# Minibinder design against a bacterial single-stranded DNA-binding protein

The starting design is a 72-residue minibinder that lays two helices against a single-stranded DNA-binding protein from Pseudomonadota. All structures and binding effects here are model predictions, and experiments might show something different.

Target sequence: MALTSLIQVLKVNEKRSGSKDGRAWEMQDAECVLLNDDGEMEQVGVLQLPKALMGDAAPVPGIYMGAFALQAGMRDRRINAILTALTPYTRGKAGPAAGASAAPKV

Starting binder sequence: NRERERRRRRERYYRAQIRFYSEEYRFTERMLERYRRRGGDGRRQEEVARRALEIYREILRELRERLRANRQ

Backbone model:
Amino acid sequence: MALTSLIQVLKVNEKRSGSKDGRAWEMQDAECVLLNDDGEMEQVGVLQLPKALMGDAAPVPGIYMGAFALQAGMRDRRINAILTALTPYTRGKAGPAAGASAAPKV
Amino acid sequence: NRERERRRRRERYYRAQIRFYSEEYRFTERMLERYRRRGGDGRRQEEVARRALEIYREILRELRERLRANRQ
Repeated sequence: MALTSLIQVLKVNEKRSGSKDGRAWEMQDAECVLLNDDGEMEQVGVLQLPKALMGDAAPVPGIYMGAFALQAGMRDRRINAILTALTPYTRGKAGPAAGASAAPKV
Repeated sequence: NRERERRRRRERYYRAQIRFYSEEYRFTERMLERYRRRGGDGRRQEEVARRALEIYREILRELRERLRANRQ
């Protein structure tokens, strides 16, 4: 069974970058609400976006089914859930058309 | 001219975003009230809803500032 959860994306934060030990890194996260199976708010958190979902590929605000993989941390060996995909989930009401709005980006 | 057109696009975008987040804010306020009526059974959800409202307020503040700046 896949690890999945309903996630409401509230805001995607600005992507950050830097260097550590001579290696470049980048991070982008999103302010989210974890929803339970009944669609109720269960937890607010910050969700780290995988590289494939950063920058121009970042999700617009909305509700998604999040898919996760378990991964052990390279240095601390702690097992974490890492986001692998976001699939749009419709709650039956239209917001500003996700992805269809006339975004005035440069 | 092209600058005027870009300003109109930005204005429409900011207004649409403000409308969207205002609707989400009001929806979340209604959920907060529902959770409050549950008492102890809804305490976690109440805390989460309050935090979401704070995030929405910050988003709306920034959008309104950008809209004002764009109108200058």

On binder helix 1, Tyr13 rests on the target's Ala103 and Pro104, and Phe20 on its Pro61 and Pro96. Binder Tyr21 also touches Pro61 and hydrogen-bonds to the backbone of target Leu10. Farther along, binder Tyr35 hydrogen-bonds to the backbone of target Met41, and binder Arg38 forms a salt bridge with target Glu40.

Helix 2 lies mainly across the target's strands. Binder Arg44 pairs with target Glu42, Val48 sits against target Val33, Met41 and Gln43, and Arg51 leans on target Val44. Binder Ile55 and Tyr56 meet target Leu10, with Ile55 also reaching Glu31 and Tyr56 hydrogen-bonding to Gln8. Binder Ile59 lies against target Lys11.

Each candidate makes a swap in the working design, meaning the best binder so far, and is compared with it.

## 1. Tyr35→Trp

If the binder undergoes Tyr35→Trp, its complex with the target is predicted to form less readily. Tyr35, on helix 1, hydrogen-bonds to the backbone of target Met41, whereas the tryptophan candidate has no reliable placement on the target. Tryptophan is bulkier and lacks the hydroxyl, so it plausibly cannot reproduce that bond in the same space. Tyr35 stays.

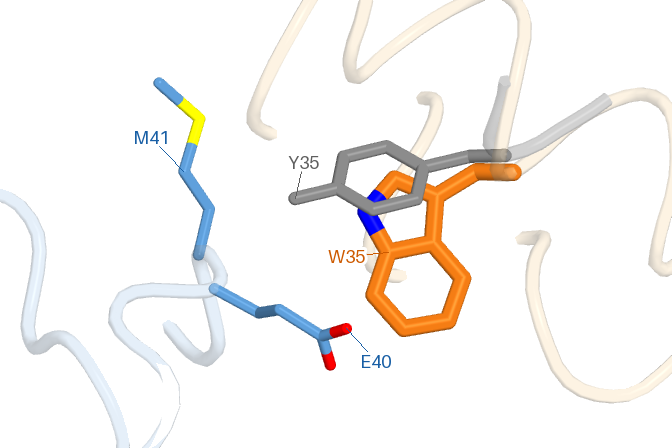
Tyr35→Trp beside target Glu40 and Met41, with the old side chain in gray, the new one in orange and target residues in blue. These views use one predicted model apiece and draw its polar contacts as dashes; a bond that most other predictions lack is treated as absent in the text.

## 2. Glu24→Gln

The binder receives Glu24→Gln, and the predicted outcome for binding is essentially no change. Glu24, on helix 1, only grazes target Gln8, and glutamine grazes Gln8 and Ala97. Elsewhere, binder Gln45 gains a hydrogen bond to target Glu42, with no evident net benefit. The swap removes a charge while keeping size and polarity, which suggests that the charge matters little here. The working design keeps Glu24.

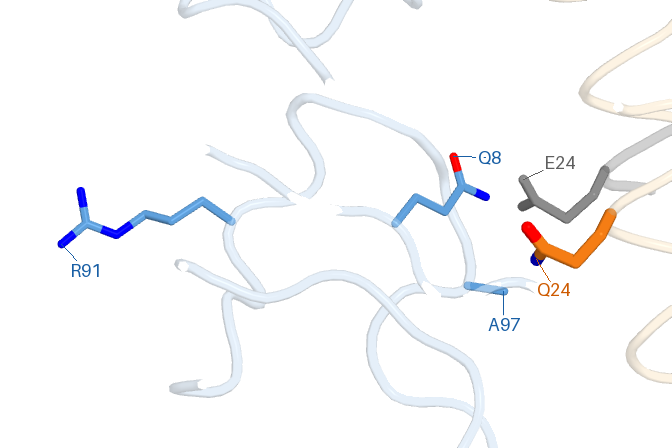
Glu24→Gln with target Gln8, Arg91 and Ala97.

## 3. Ile55→Tyr

With Ile55→Tyr introduced, the binder's predicted affinity for the target falls. Ile55, on helix 2, fits against target Leu10 and Glu31. With tyrosine there, the way the binder docks becomes uncertain, so no new contacts can be described. A long, rigid ring may be too much for a space that suits a compact hydrophobic side chain. Ile55 is retained.

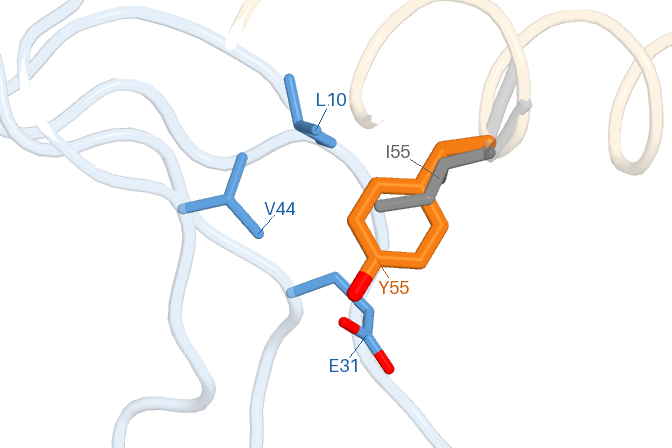
Ile55→Tyr, with the variant laid onto the earlier design's pose, near target Leu10, Glu31 and Val44.

## 4. Val48→Ala

If the binder undergoes Val48→Ala, the complex is expected to form far more readily. Val48, on helix 2, contacts target Val33, Met41 and Gln43. Alanine keeps Met41 and Gln43 but trades Val33 for Glu42. Binder Gln45 also gains a hydrogen bond to target Glu42, while binder Tyr21 loses its packing against target Pro61.

A smaller side chain probably lets the helix settle more comfortably against the strands, and alanine also favors helices more than valine does. The Gln45 bond is unlikely to be the whole explanation, since it appears in candidate 2 without a gain. This candidate becomes the working design, and Ala48 is carried forward.

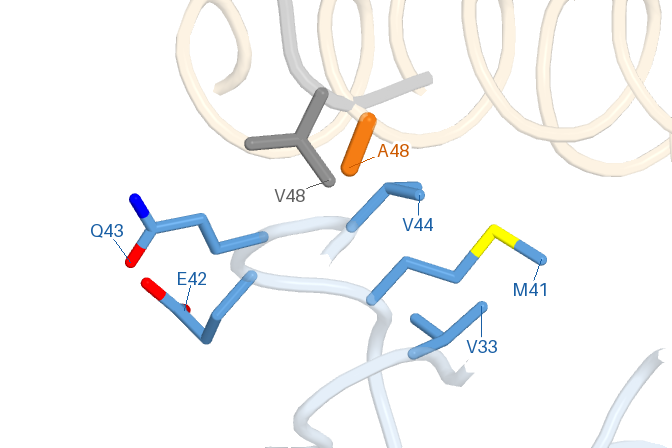
Val48→Ala with target Val33, Met41, Glu42, Gln43 and Val44.

## 5. Phe20→Tyr

The swap is Phe20→Tyr, and computed binding stays about the same. In the working design, Phe20 on helix 1 lies against target Pro61. Tyrosine keeps that contact and extends to Gly95 and Pro96, while binder Glu24 picks up a hydrogen bond to target Gln8. Either aromatic ring offers a flat face to proline, which may be what this spot needs. The added contacts bring no clear advantage, and Phe20 stays.

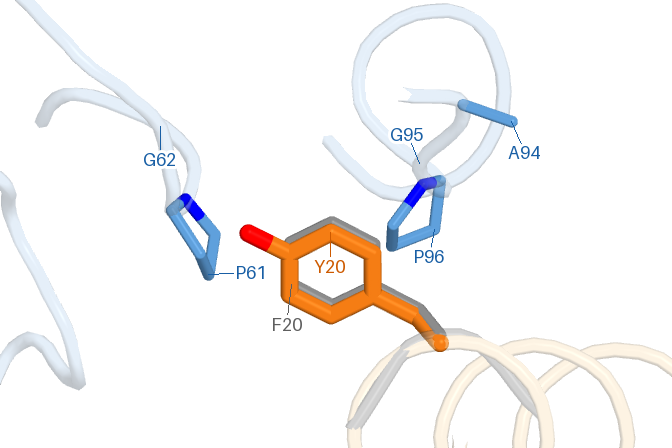
Phe20→Tyr, with the old binder laid onto the new pose, near target Pro61, Gly62, Ala94, Gly95 and Pro96.

## 6. Glu24→Met

With Glu24→Met introduced, modelled affinity drops. Glutamate makes only glancing contact with target Gln8, while methionine lies against Ala97 and Ala100 in the target's C-terminal loop region. Binder Phe20 also reaches Ala100.

The contacts alone do not explain the decline. Since glutamine was tolerated earlier, the position may prefer a polar side chain, and extra packing on a probably flexible stretch may be worth little. Glu24 remains.

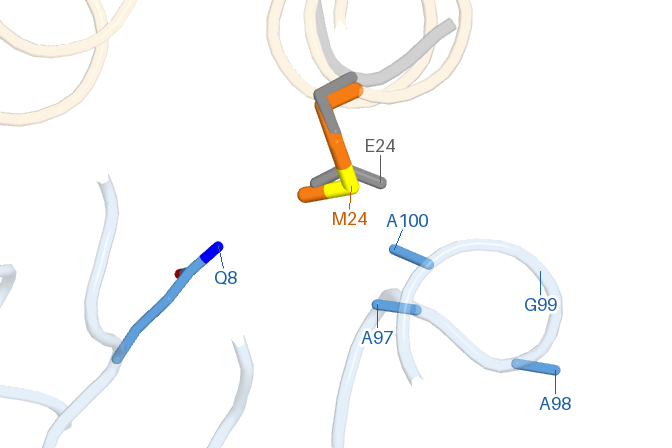
Glu24→Met with target Gln8, Ala97, Ala98, Gly99 and Ala100.

## 7. Ala48→Glu

If the binder undergoes Ala48→Glu, the complex is predicted to form far less readily. Alanine touches target Met41, Glu42 and Gln43. Glutamate keeps the latter two and hydrogen-bonds to the backbone of target Val44, but no longer packs against Met41. Binder Arg44 gains a bond to the backbone of target Glu42, while binder Thr28 loses its contact with Met41 and Gln45 loses its bond to Glu42.

The new hydrogen bonds apparently cannot pay for crowding a larger, negative side chain in beside target Glu42. Alanine outperforms both valine and glutamate, which points to a site with little room. Ala48 is kept.

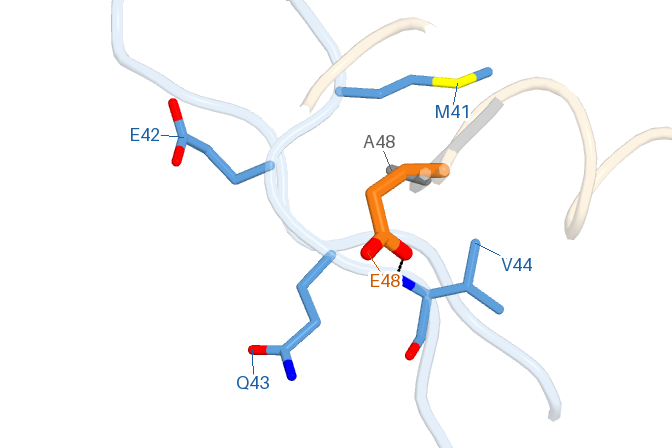
Ala48→Glu with target Met41, Glu42, Gln43 and Val44.

## 8. Arg44→Lys

The binder takes Arg44→Lys, with no real change in predicted binding. On helix 2, both side chains lie against target Glu42 and form a salt bridge with it. A long, positively charged residue seems sufficient, with no particular need for arginine's guanidinium group. The working design continues with Arg44.

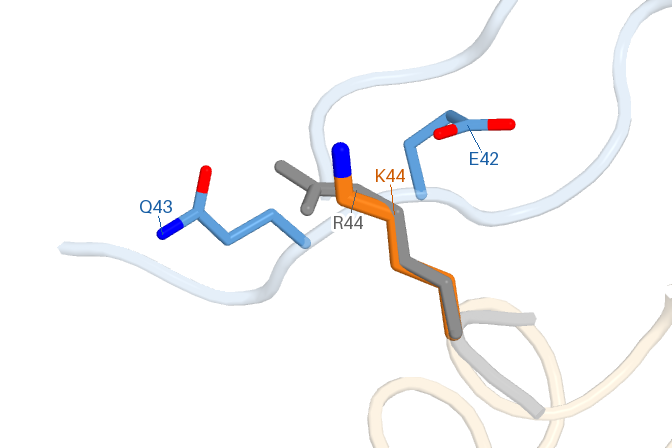
Arg44→Lys with target Glu42 and Gln43.

## 9. Ala52→Met

With Ala52→Met introduced, computed affinity holds roughly steady. Ala52, on helix 2, only brushes a hydrophobic patch formed by target Leu10, Val33, Met41 and Val44. Methionine makes firm contact with Leu10, Val33 and Met41, and binder Met31 also gains contact with target Met41.

However, binder Thr28 loses its packing on Met41, and Tyr35 loses both its contact with target Glu40 and its bond to the Met41 backbone. The long side chain seems to fill the patch at its neighbors' expense, so gains and losses may cancel. The swap is not adopted.

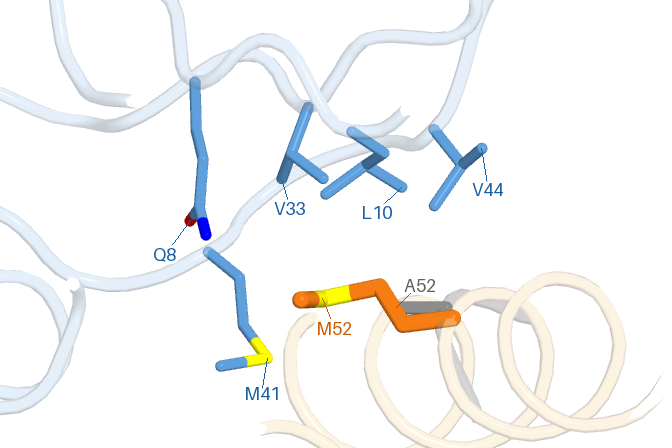
Ala52→Met with target Gln8, Leu10, Val33, Met41 and Val44.

## 10. Thr28→Tyr

If the binder undergoes Thr28→Tyr, the complex is expected to form much less readily. Thr28, on helix 1, sits against target Met41, and the tyrosine candidate yields no dependable docking arrangement. Met41 is already closely surrounded by binder side chains, so a large ring probably has nowhere to go. Thr28 stays.

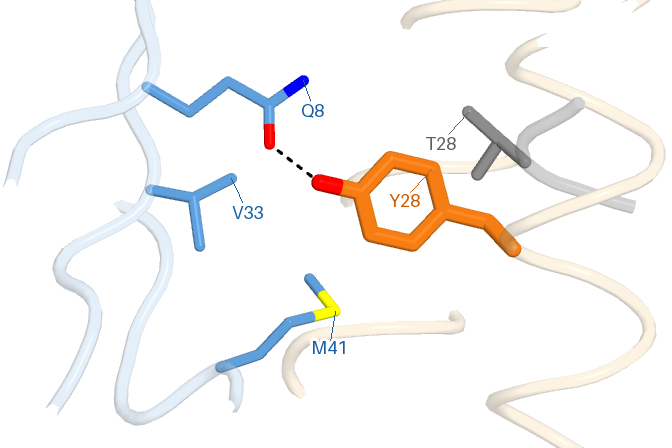
Thr28→Tyr with target Gln8, Val33 and Met41.

## 11. Gln17→Glu

The swap is Gln17→Glu, and the modelled outcome for binding is little or no change. Gln17, on helix 1, skims target Ala103, and glutamate skims Ala103 and Pro104. Neither engages the loop closely, and these target residues carry no charge to attract or repel the new carboxylate, which may explain the indifference. Gln17 is retained.

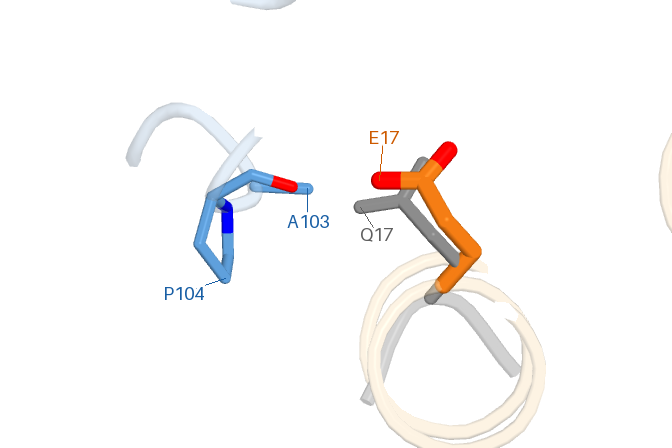
Gln17→Glu with target Ala103 and Pro104.

## 12. Arg15→Gln

With Arg15→Gln introduced, predicted affinity stays about level. Neither residue at this helix 1 position makes lasting contact with the target. Exchanging one polar, helix-compatible side chain for another away from the interface would be expected to do little. Arg15 remains.

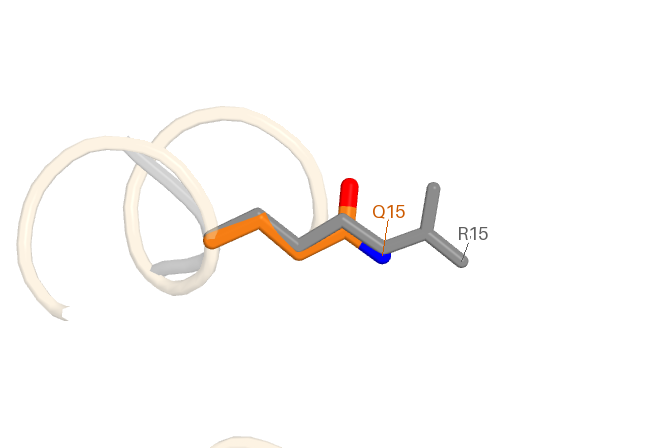
Arg15→Gln, with the old binder laid onto the new pose and no target residue close enough to be drawn.

## 13. Tyr35→Ile

If the binder undergoes Tyr35→Ile, the complex is computed to form less readily. Tyrosine lies against target Glu40 and Met41 and hydrogen-bonds to the Met41 backbone. Isoleucine, shorter and unable to make that bond, has no sustained contact with the target. The binder shifts, bringing its Met31 and Ala52 against target Met41 and its Gln45 against Glu42, but this does not make up the loss.

Together with the tryptophan result, this suggests that the site suits tyrosine's particular reach and hydroxyl. Tyr35 is kept.

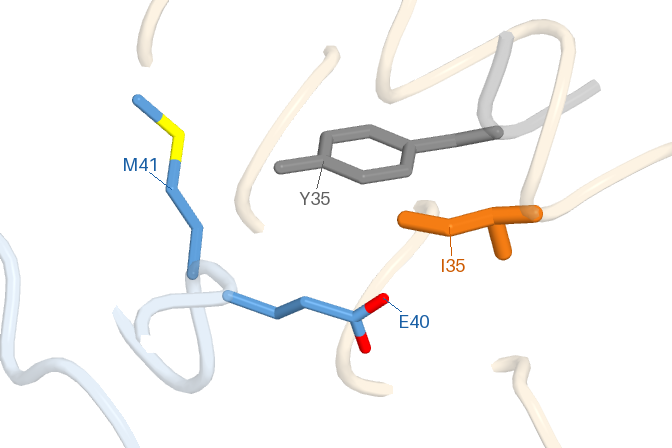
Tyr35→Ile with target Glu40 and Met41.

## 14. Glu58→Asp

The binder receives Glu58→Asp, and predicted binding is much as before. This helix 2 position has no persistent contact with the target in either form. Aspartate keeps the negative charge on a shorter side chain, and although it generally suits helices less well, no cost shows here. Glu58 stays.

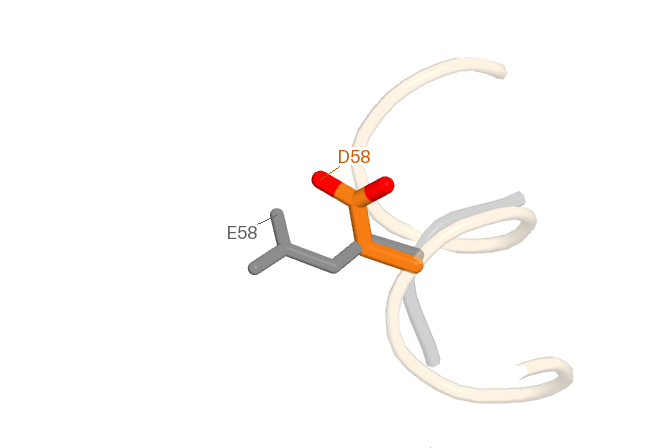
Glu58→Asp, with no target residue close enough to be drawn.

## 15. Gln45→Asn

With Gln45→Asn introduced, expected affinity holds about steady. Gln45, on helix 2, rests on target Met41 and hydrogen-bonds to Glu42. Asparagine keeps the Glu42 bond and replaces the packing with a hydrogen bond to the Met41 backbone. Either amide seems able to serve this polar edge of the site. The working design keeps Gln45.

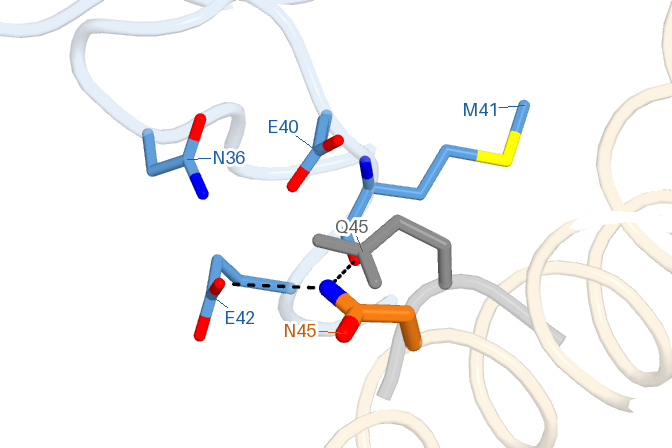
Gln45→Asn with target Asn36, Glu40, Met41 and Glu42.

## 16. Ala52→Val

If the binder undergoes Ala52→Val, the complex is predicted to form more readily. Where alanine only brushes target Leu10, Val33, Met41 and Val44, valine sits firmly against Leu10 and Met41. Unlike with methionine, binder Thr28 and Tyr35 keep their contacts. Valine appears large enough to reach the hydrophobic patch and compact enough to leave its neighbors in place. Val52 joins the working design.

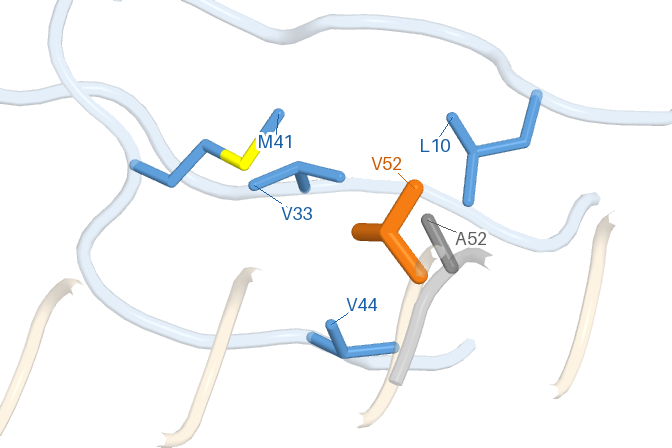
Ala52→Val with target Leu10, Val33, Met41 and Val44.

## The final design

The best design overall carries Val48→Ala + Ala52→Val. It is predicted to bind far better than the starting design, and its interface is modelled with confidence. The two positions lie one turn apart on helix 2, so the net effect is to move a little bulk from a seemingly tight spot to an underfilled one.

Final binder sequence: NRERERRRRRERYYRAQIRFYSEEYRFTERMLERYRRRGGDGRRQEEAARRVLEIYREILRELRERLRANRQ

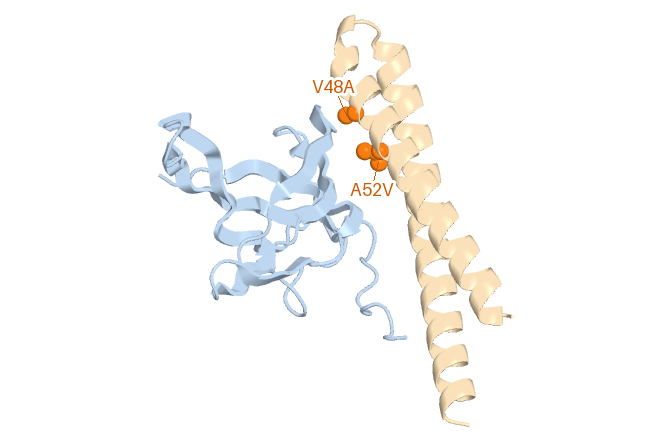
The whole final complex, with the target in pale blue, the binder in pale orange and the side chains that differ from the start as orange spheres.

## What this target wants from a binder

The predictions favor a close fit around target Leu10 and Met41. On the binder, that means a very small residue at 48, a compact hydrophobic one such as valine at 52, threonine over tyrosine at 28 and isoleucine over tyrosine at 55. Tyrosine is favored at 35, where it bonds to the Met41 backbone.

Around this core, binder position 44 accepts arginine or lysine opposite target Glu42, position 45 accepts either amide, and position 20 accepts phenylalanine or tyrosine against target Pro61. Binder Tyr21 and Tyr56 at Leu10, Arg38 at Glu40, and Tyr13 at target Ala102 to Pro104 also form part of the interface, though their importance is untested. Binder positions 15, 17 and 58 tolerate the polar swaps tried.

The predictions disfavor large rings at 28 and 55, glutamate at 48, tryptophan or isoleucine at 35, and methionine at 24. They also caution against judging a swap by its new contacts alone, since added packing or hydrogen bonds can come at the expense of the fit around target Met41.